Researcher: What is the target, and where does the binder sit?

Modeller: It is an ABC transporter domain-containing protein from Micromonosporaceae, possibly just one domain of it. The site is a largely hydrophobic stretch of beta strands with helices alongside. Every structure and binding outcome here is computed, and none is measured.

Researcher: The target sequence is: MGRAARAAKVDAALATVGLADSADAHPWQLSGGMQQRVAIARAVAYEPSVLLMDEPFAAVDAQTRADLEDLVRHLWRQLGVTVLFVTHDIDESVYLGQRVLVLSNRPTVILEDVRIDLPDDRHQLETRSSPQFAKLRRQVYEMIQLAKRATARNYCIR

The starting 63-residue minibinder is: MIIAQRDEDLPESARRFFRDEAKEILSLVPLEGDVLEWRVRLSDGEVVTFAFDRRRGRFEDVN

Computed backbone of the complex, before any changes:
Amino acid sequence: MGRAARAAKVDAALATVGLADSADAHPWQLSGGMQQRVAIARAVAYEPSVLLMDEPFAAVDAQTRADLEDLVRHLWRQLGVTVLFVTHDIDESVYLGQRVLVLSNRPTVILEDVRIDLPDDRHQLETRSSPQFAKLRRQVYEMIQLAKRATARNYCIR
Amino acid sequence: MIIAQRDEDLPESARRFFRDEAKEILSLVPLEGDVLEWRVRLSDGEVVTFAFDRRRGRFEDVN
Repeated sequence: MGRAARAAKVDAALATVGLADSADAHPWQLSGGMQQRVAIARAVAYEPSVLLMDEPFAAVDAQTRADLEDLVRHLWRQLGVTVLFVTHDIDESVYLGQRVLVLSNRPTVILEDVRIDLPDDRHQLETRSSPQFAKLRRQVYEMIQLAKRATARNYCIR
Repeated sequence: MIIAQRDEDLPESARRFFRDEAKEILSLVPLEGDVLEWRVRLSDGEVVTFAFDRRRGRFEDVN
């Protein structure tokens, strides 16, 4: 890919994440969720089939995190990219995912593969307040607590 | 961390897995060097294995 074509793809990706006027911004000019948006834009400009996000929003406030979550869902729907999202935030996993894999620690095994039967068109307030969301959140929460309890028991036995 | 991988850069087994709508993840096994081994069942019943290197953020062939 030539330099001009790559620059055009970066500009398009920046526009998709709401940063069209920030293409030449210096790192110290970025604040809040803008750094995450830049990282996402650069990743999607690469035109991937798989996008890994490992705890990408751990350091942002709740409002910014909600906006970034909606961005991720938008990109998933628009680009058809497979997104692997790693998080320990239960609400985030249920809001974002089509499937949530709940993993134990030591040994790592799949405790539950939860299919998220929520509409593809999700909204922070409406979806999160729905009975369906509450049921799924509880299911994931209970499996995570079971995994923690098993790990704690093994540690105490020594 | 946010990492992207294009289809042509994926191992064939991983590419088949991500394109398969009725797939099953059988296990995720940590290996040395921050590598996570994936064992998966495809919709045709075939079990395939590939690795994910967390340090590089890439899916790779096992071995």

Give me a call on A4F+I25L: keep, cut, or indifferent?

Modeller: Cut; predicted binding worsens sharply. In the starting design, binder A4 rests against target A43 and P48, and binder I25 against target L101 and I110. The variant has no reliable pose, so I can't say which edit is responsible. The starting design remains the parent, the best so far, on which each variant is built.

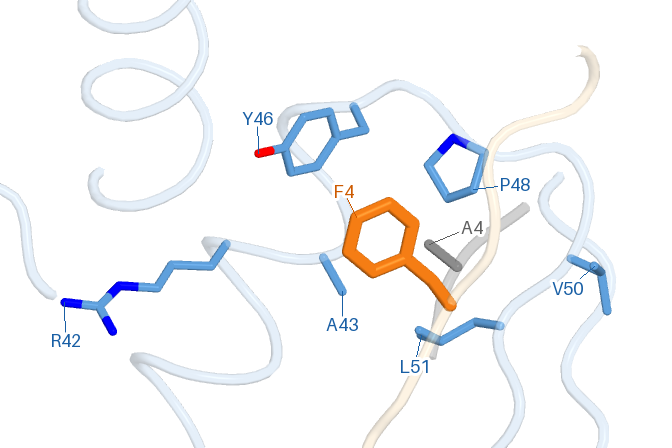
A4F near target A43, Y46 and P48, with the old side chain gray, the new one orange and target residues blue. These views use one predicted model apiece and draw its polar contacts as dashes; the text counts only contacts that most of the models share.

Researcher: Tell me what L26E+F59E does to affinity for the target.

Modeller: It lowers predicted affinity greatly, again leaving no trustworthy pose. Binder F59 lies against target L84, while binder L26 only grazes target I110. Putting carboxylates beside hydrophobic surface is plausibly costly, though the edits can't be separated.

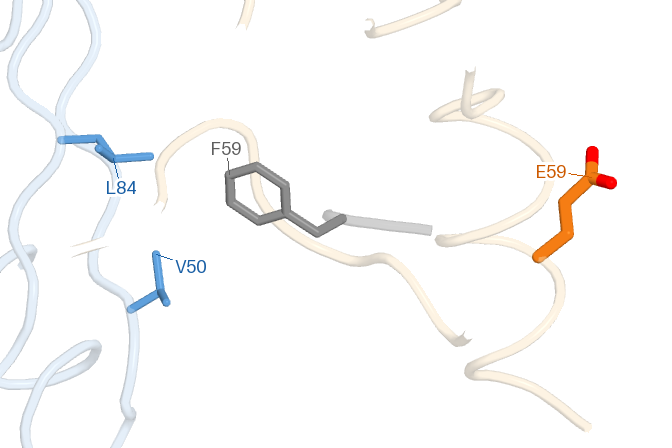
F59E near target V50 and L84, with the variant laid onto the parent's pose.

Researcher: Characterise the binding outcome of I3R.

Modeller: Greatly improved binding is predicted, and this becomes the parent. In the binder's first strand, either residue hydrogen bonds to target L52, backbone to backbone, so local contacts don't explain the gain. The pose shifts, however: binder E24 pairs with the backbone of target V83, binder K23 bonds to target W76, and binder I25 leaves target L101. The benefit may come from that reseating.

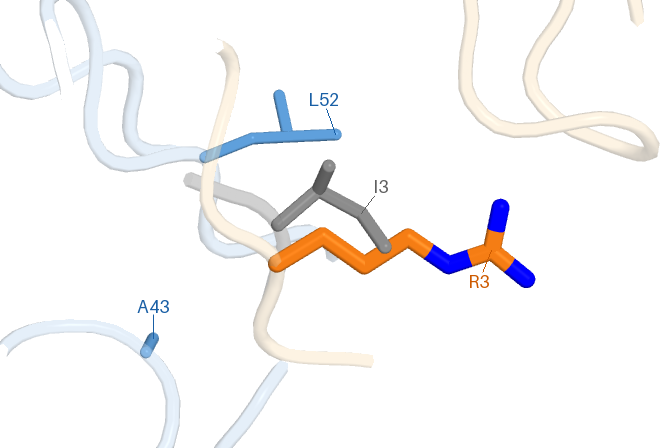
I3R beside target A43 and L52.

Researcher: Is E32D+W38F something I'd regret ordering, binding-wise?

Modeller: Probably; predicted binding gets much worse. Binder W38, in the third strand, packs against target L103 and L111, whereas binder loop residue E32 hardly reaches the target. Neither replacement holds a contact, and the pose moves. I suspect the smaller ring, but this pair can't establish that.

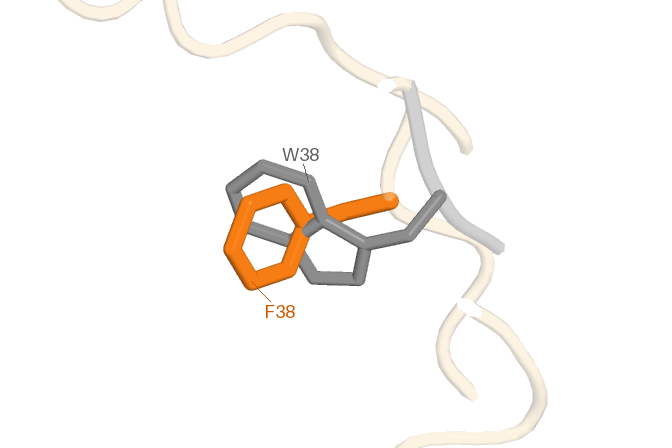
W38F, with the old binder laid onto the new pose and no target residue close enough to draw.

Researcher: Hypothetically, would F18N+R39Y make this binder worse at binding or better?

Modeller: Worse, by prediction. Binder F18, in the helix, covers target V50, T82 and L84. Asparagine trades that packing for hydrogen bonds to target S49 and T82, probably a poor exchange on a mostly nonpolar patch. Binder position 39 only brushes the target with either residue, but may contribute.

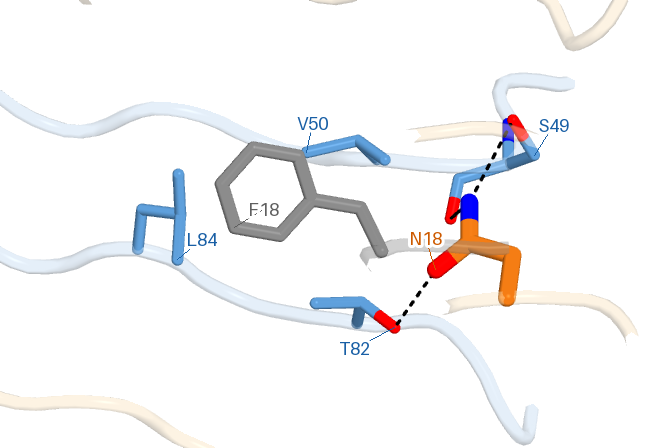
F18N among target S49, V50, T82 and L84.

Researcher: What happens to binding when the binder carries W38I?

Modeller: It is predicted to deteriorate severely. The tryptophan's packing against target L103 and L111 disappears, isoleucine finds no lasting partner, and the pose shifts. Being hydrophobic is apparently not enough here.

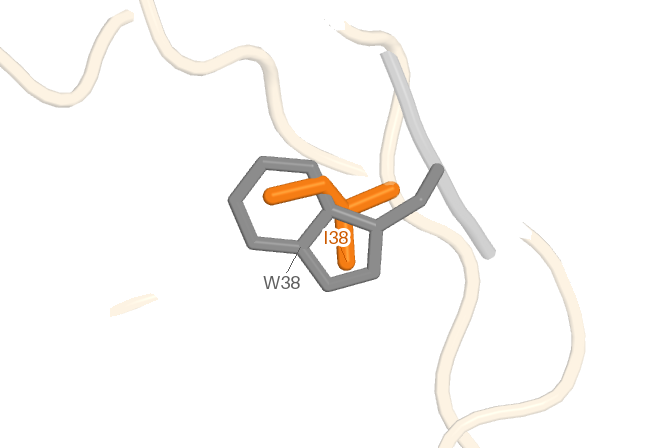
W38I, with the old binder laid onto the new pose and no target residue within drawing range.

Researcher: Your call on A4Y: keep, cut, or indifferent?

Modeller: Indifferent; predicted binding is flat, so the parent stands. Tyrosine touches target A43, Y46 and P48 just as alanine does, although the pose adjusts. A ring can fit here, which casts some suspicion on I25L in the earlier pair, but that involved a different ring and parent.

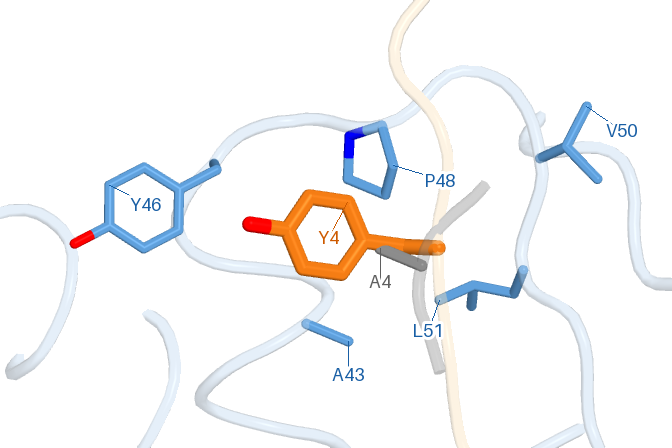
A4Y beside target A43, Y46 and P48.

Researcher: Tell me what S27Y+R54Y does to affinity.

Modeller: It lowers predicted affinity. In the binder's second strand, Y27 keeps the serine's backbone pairing with target R99 and L101 and adds packing against target F85, T87 and E92. Meanwhile, replacing binder R54 removes salt bridges to target D54 and E55. The lost charge pairing may outweigh the added packing, or the ring may fit awkwardly.

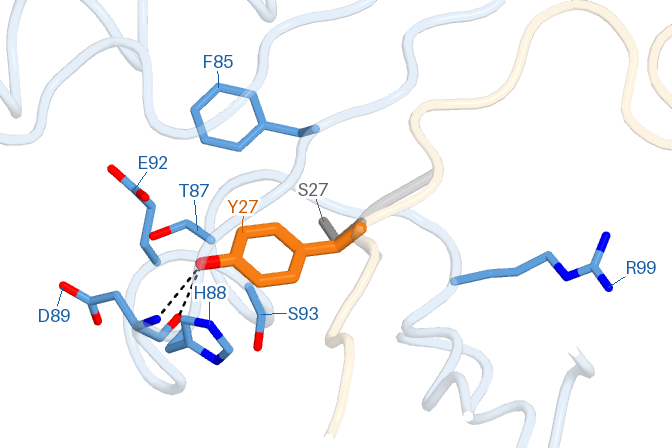
S27Y among target F85, T87, D89, E92 and S93.

Researcher: Characterise the outcome of L10S+E37K.

Modeller: Impaired binding is predicted. Binder E37 forms a salt bridge with target R106; lysine loses it and brings a like charge, though it still contacts target T108. Binder L10 merely skims target S49 and V50, and serine lets go. The charge reversal seems the likelier cause, but it isn't isolated.

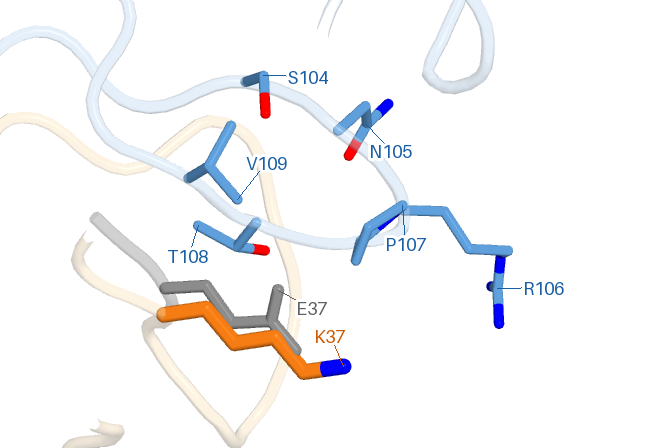
E37K near target R106 and T108.

Researcher: Would I regret ordering F18P?

Modeller: Not really; predicted binding is about the same. The pose shifts and proline misses target L84, but it retains the phenylalanine's packing against target V50 and T82 and the backbone bond to T82. Nonpolar contact may matter more here than aromaticity.

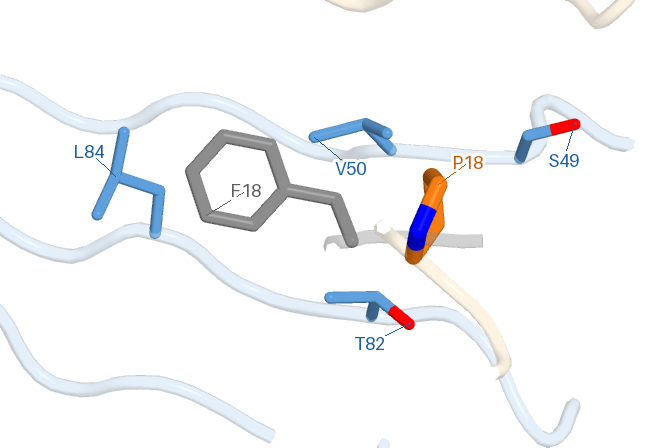
F18P beside target V50, T82 and L84.

Researcher: Would W38F alone make binding worse or better?

Modeller: Far worse, the prediction says, so it does harm without E32D. Phenylalanine fails to maintain the contacts with target L103 and L111, and the binder moves. Since isoleucine also loses them, the position probably needs the size and shape of tryptophan's double ring.

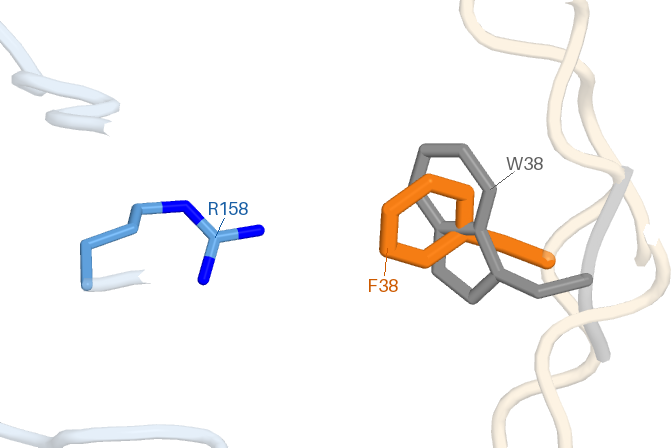
W38F near target R158, with the old binder laid onto the new pose.

Researcher: What happens to binding with Q5Y+L28V?

Modeller: It is predicted to improve, and both edits pass into the new parent. Binder position 5 keeps its backbone pairing with target S49 and V50, while its packing moves from target V50 to L52. Binder V28 still pairs with target F85 and T87 and touches V86 and L103, giving up the leucine's contacts with target L84 and L101. Binder L31 and L36 gain packing nearby. The strands may settle more snugly, but neither edit can take the credit alone.

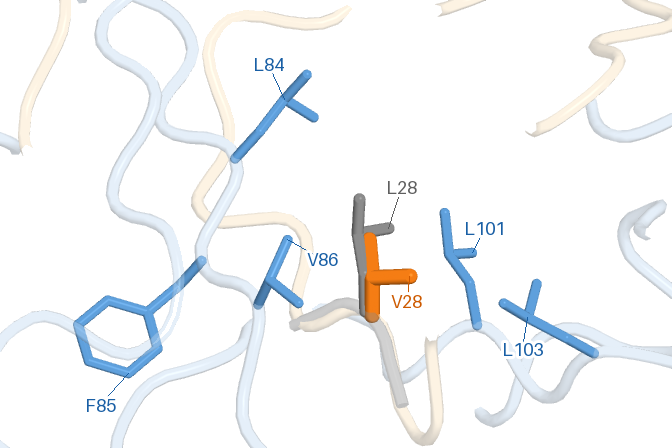
L28V among target L84, F85, V86, L101 and L103.

Researcher: Keep, cut, or indifferent on S27A?

Modeller: Indifferent; modelled binding holds steady. Alanine loses the serine's hydrogen bond to the backbone of target S93, but preserves packing against target S93 and V100 and pairing with target R99 and L101. The hydroxyl looks dispensable.

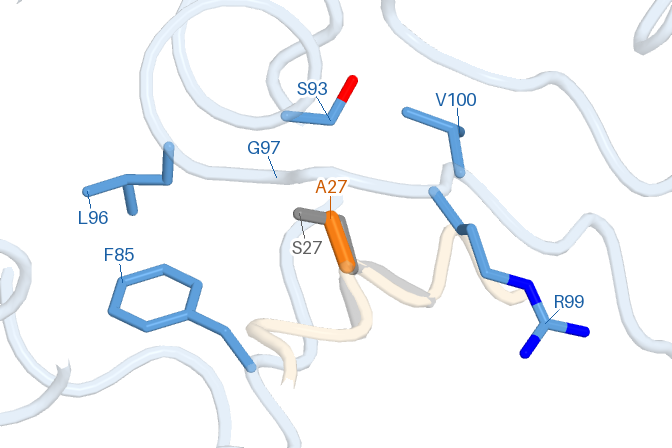
S27A near target S93, R99 and V100.

Researcher: Tell me what E21N does to affinity.

Modeller: It leaves predicted affinity essentially unchanged. Binder E21, in the helix, has no persistent contact, while asparagine hydrogen bonds to target R99. Such a bond may gain little over bonding to water, and binder F18 also loses contact with target T82.

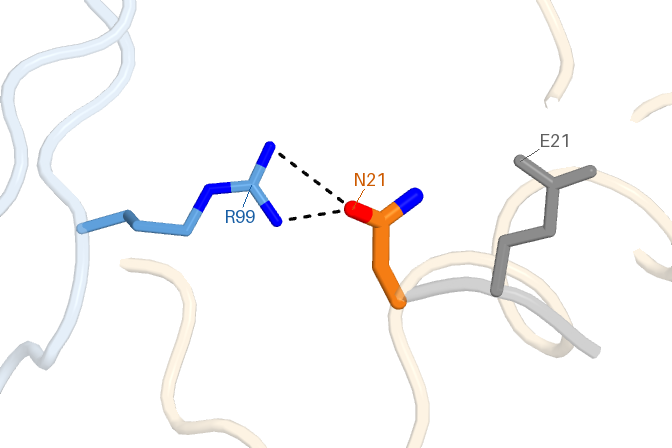
E21N near target R99, with the old binder laid onto the new pose.

Researcher: Characterise the outcome of K23G.

Modeller: Weaker binding is predicted. The backbone of binder K23, in the loop before the second strand, bonds to target W76 and T82. Glycine bonds to target R99 instead, the pose shifts, and binder E24 unpairs from target V83. A4Y and F18P give up the W76 and V83 bonds with no evident predicted cost, so glycine's flexibility may be the additional problem.

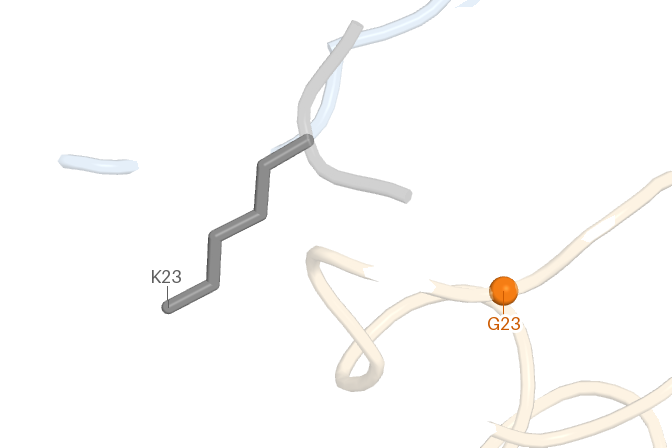
K23G, with the old binder laid onto the new pose and no target residue near enough to show.

Researcher: Is S27V an order I'd regret?

Modeller: Not really; expected binding barely moves. Like alanine, valine drops the hydrogen bond to target S93 while keeping the packing against target S93 and V100 and the strand pairing. Small side chains seem interchangeable here.

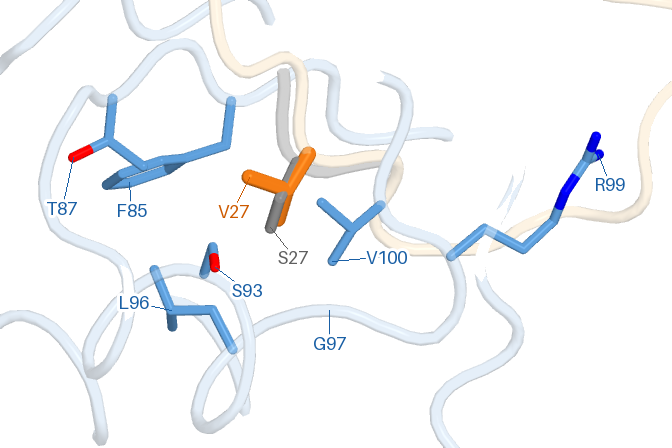
S27V beside target S93, R99 and V100.

Researcher: Hypothetically, would A4G be worse or better?

Modeller: Neither, according to the prediction. Alanine's packing against target A43 and P48 dwindles to a light touch with glycine. With tyrosine also tolerated, this side chain appears to contribute little.

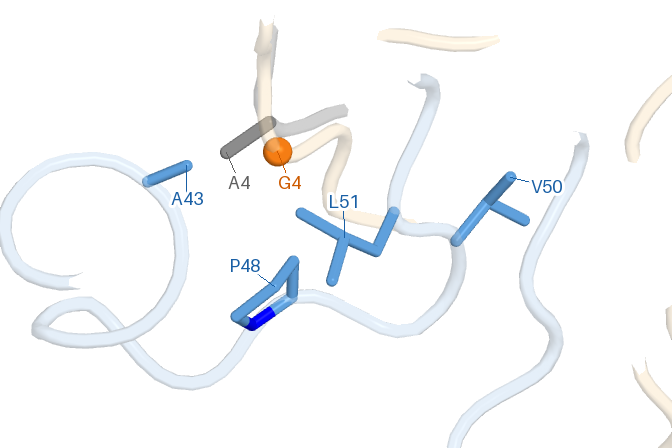
A4G near target A43, P48, V50 and L51.

Researcher: What happens to binding with F18N alone?

Modeller: It is predicted to deteriorate sharply. Packing against target V50, T82 and L84 gives way to hydrogen bonding with T82, the pose shifts, and binder K23 and E24 lose their backbone bonds to target W76, T82 and V83. Given that proline is tolerated on the previous parent, the likely cause is a polar amide where the patch needs nonpolar cover.

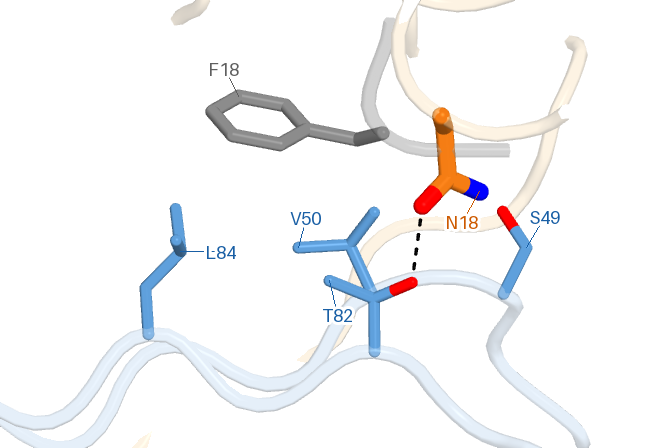
F18N near target S49, V50, T82 and L84.

Researcher: Which design is best overall?

Modeller: The one carrying I3R+Q5Y+L28V, which has a confidently modelled interface and is predicted to bind far better than the start. Its sequence is: MIRAYRDEDLPESARRFFRDEAKEILSVVPLEGDVLEWRVRLSDGEVVTFAFDRRRGRFEDVN

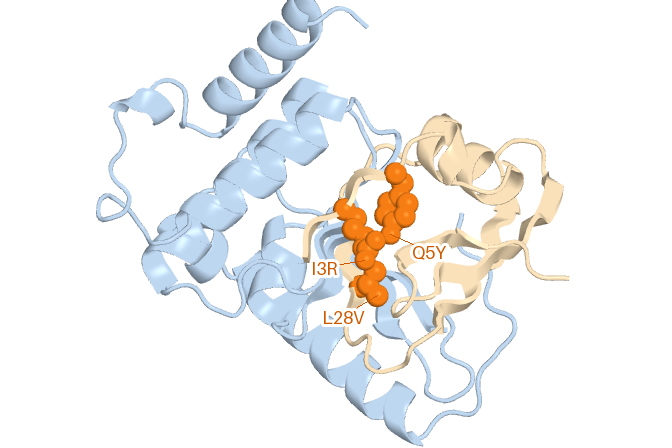
The whole final complex, with the target pale blue, the binder pale orange and side chains that differ from the start as orange spheres.

Researcher: So what does this target want from a binder?

Modeller: The predictions favor backbone pairing supported by hydrophobic packing. Binder residues 1 to 5 run along target S49 to D54. Binder residues 24 to 29 pair with target V83 to T87 on one side and Q98 to L101 on the other, and the binder's third strand pairs with target T108 and I157.

Among binder side chains, they favor tryptophan at 38, which ends up against target L84, L101, I110 and I157, and a nonpolar residue at 18 over target V50 and T82. Arginine at 3 is favored for reasons that remain unclear, as is tyrosine at 5 together with valine at 28. Binder position 4 accepts glycine through tyrosine, 21 accepts asparagine, and 27 accepts serine, alanine or valine.

They argue against phenylalanine or isoleucine at 38, asparagine at 18 and glycine at 23. On weaker evidence from paired edits, they favor keeping binder I25, L26 and F59, along with the charges of binder E37 and R54. An extra hydrogen bond appears to be no substitute for covering this target's hydrophobic strands.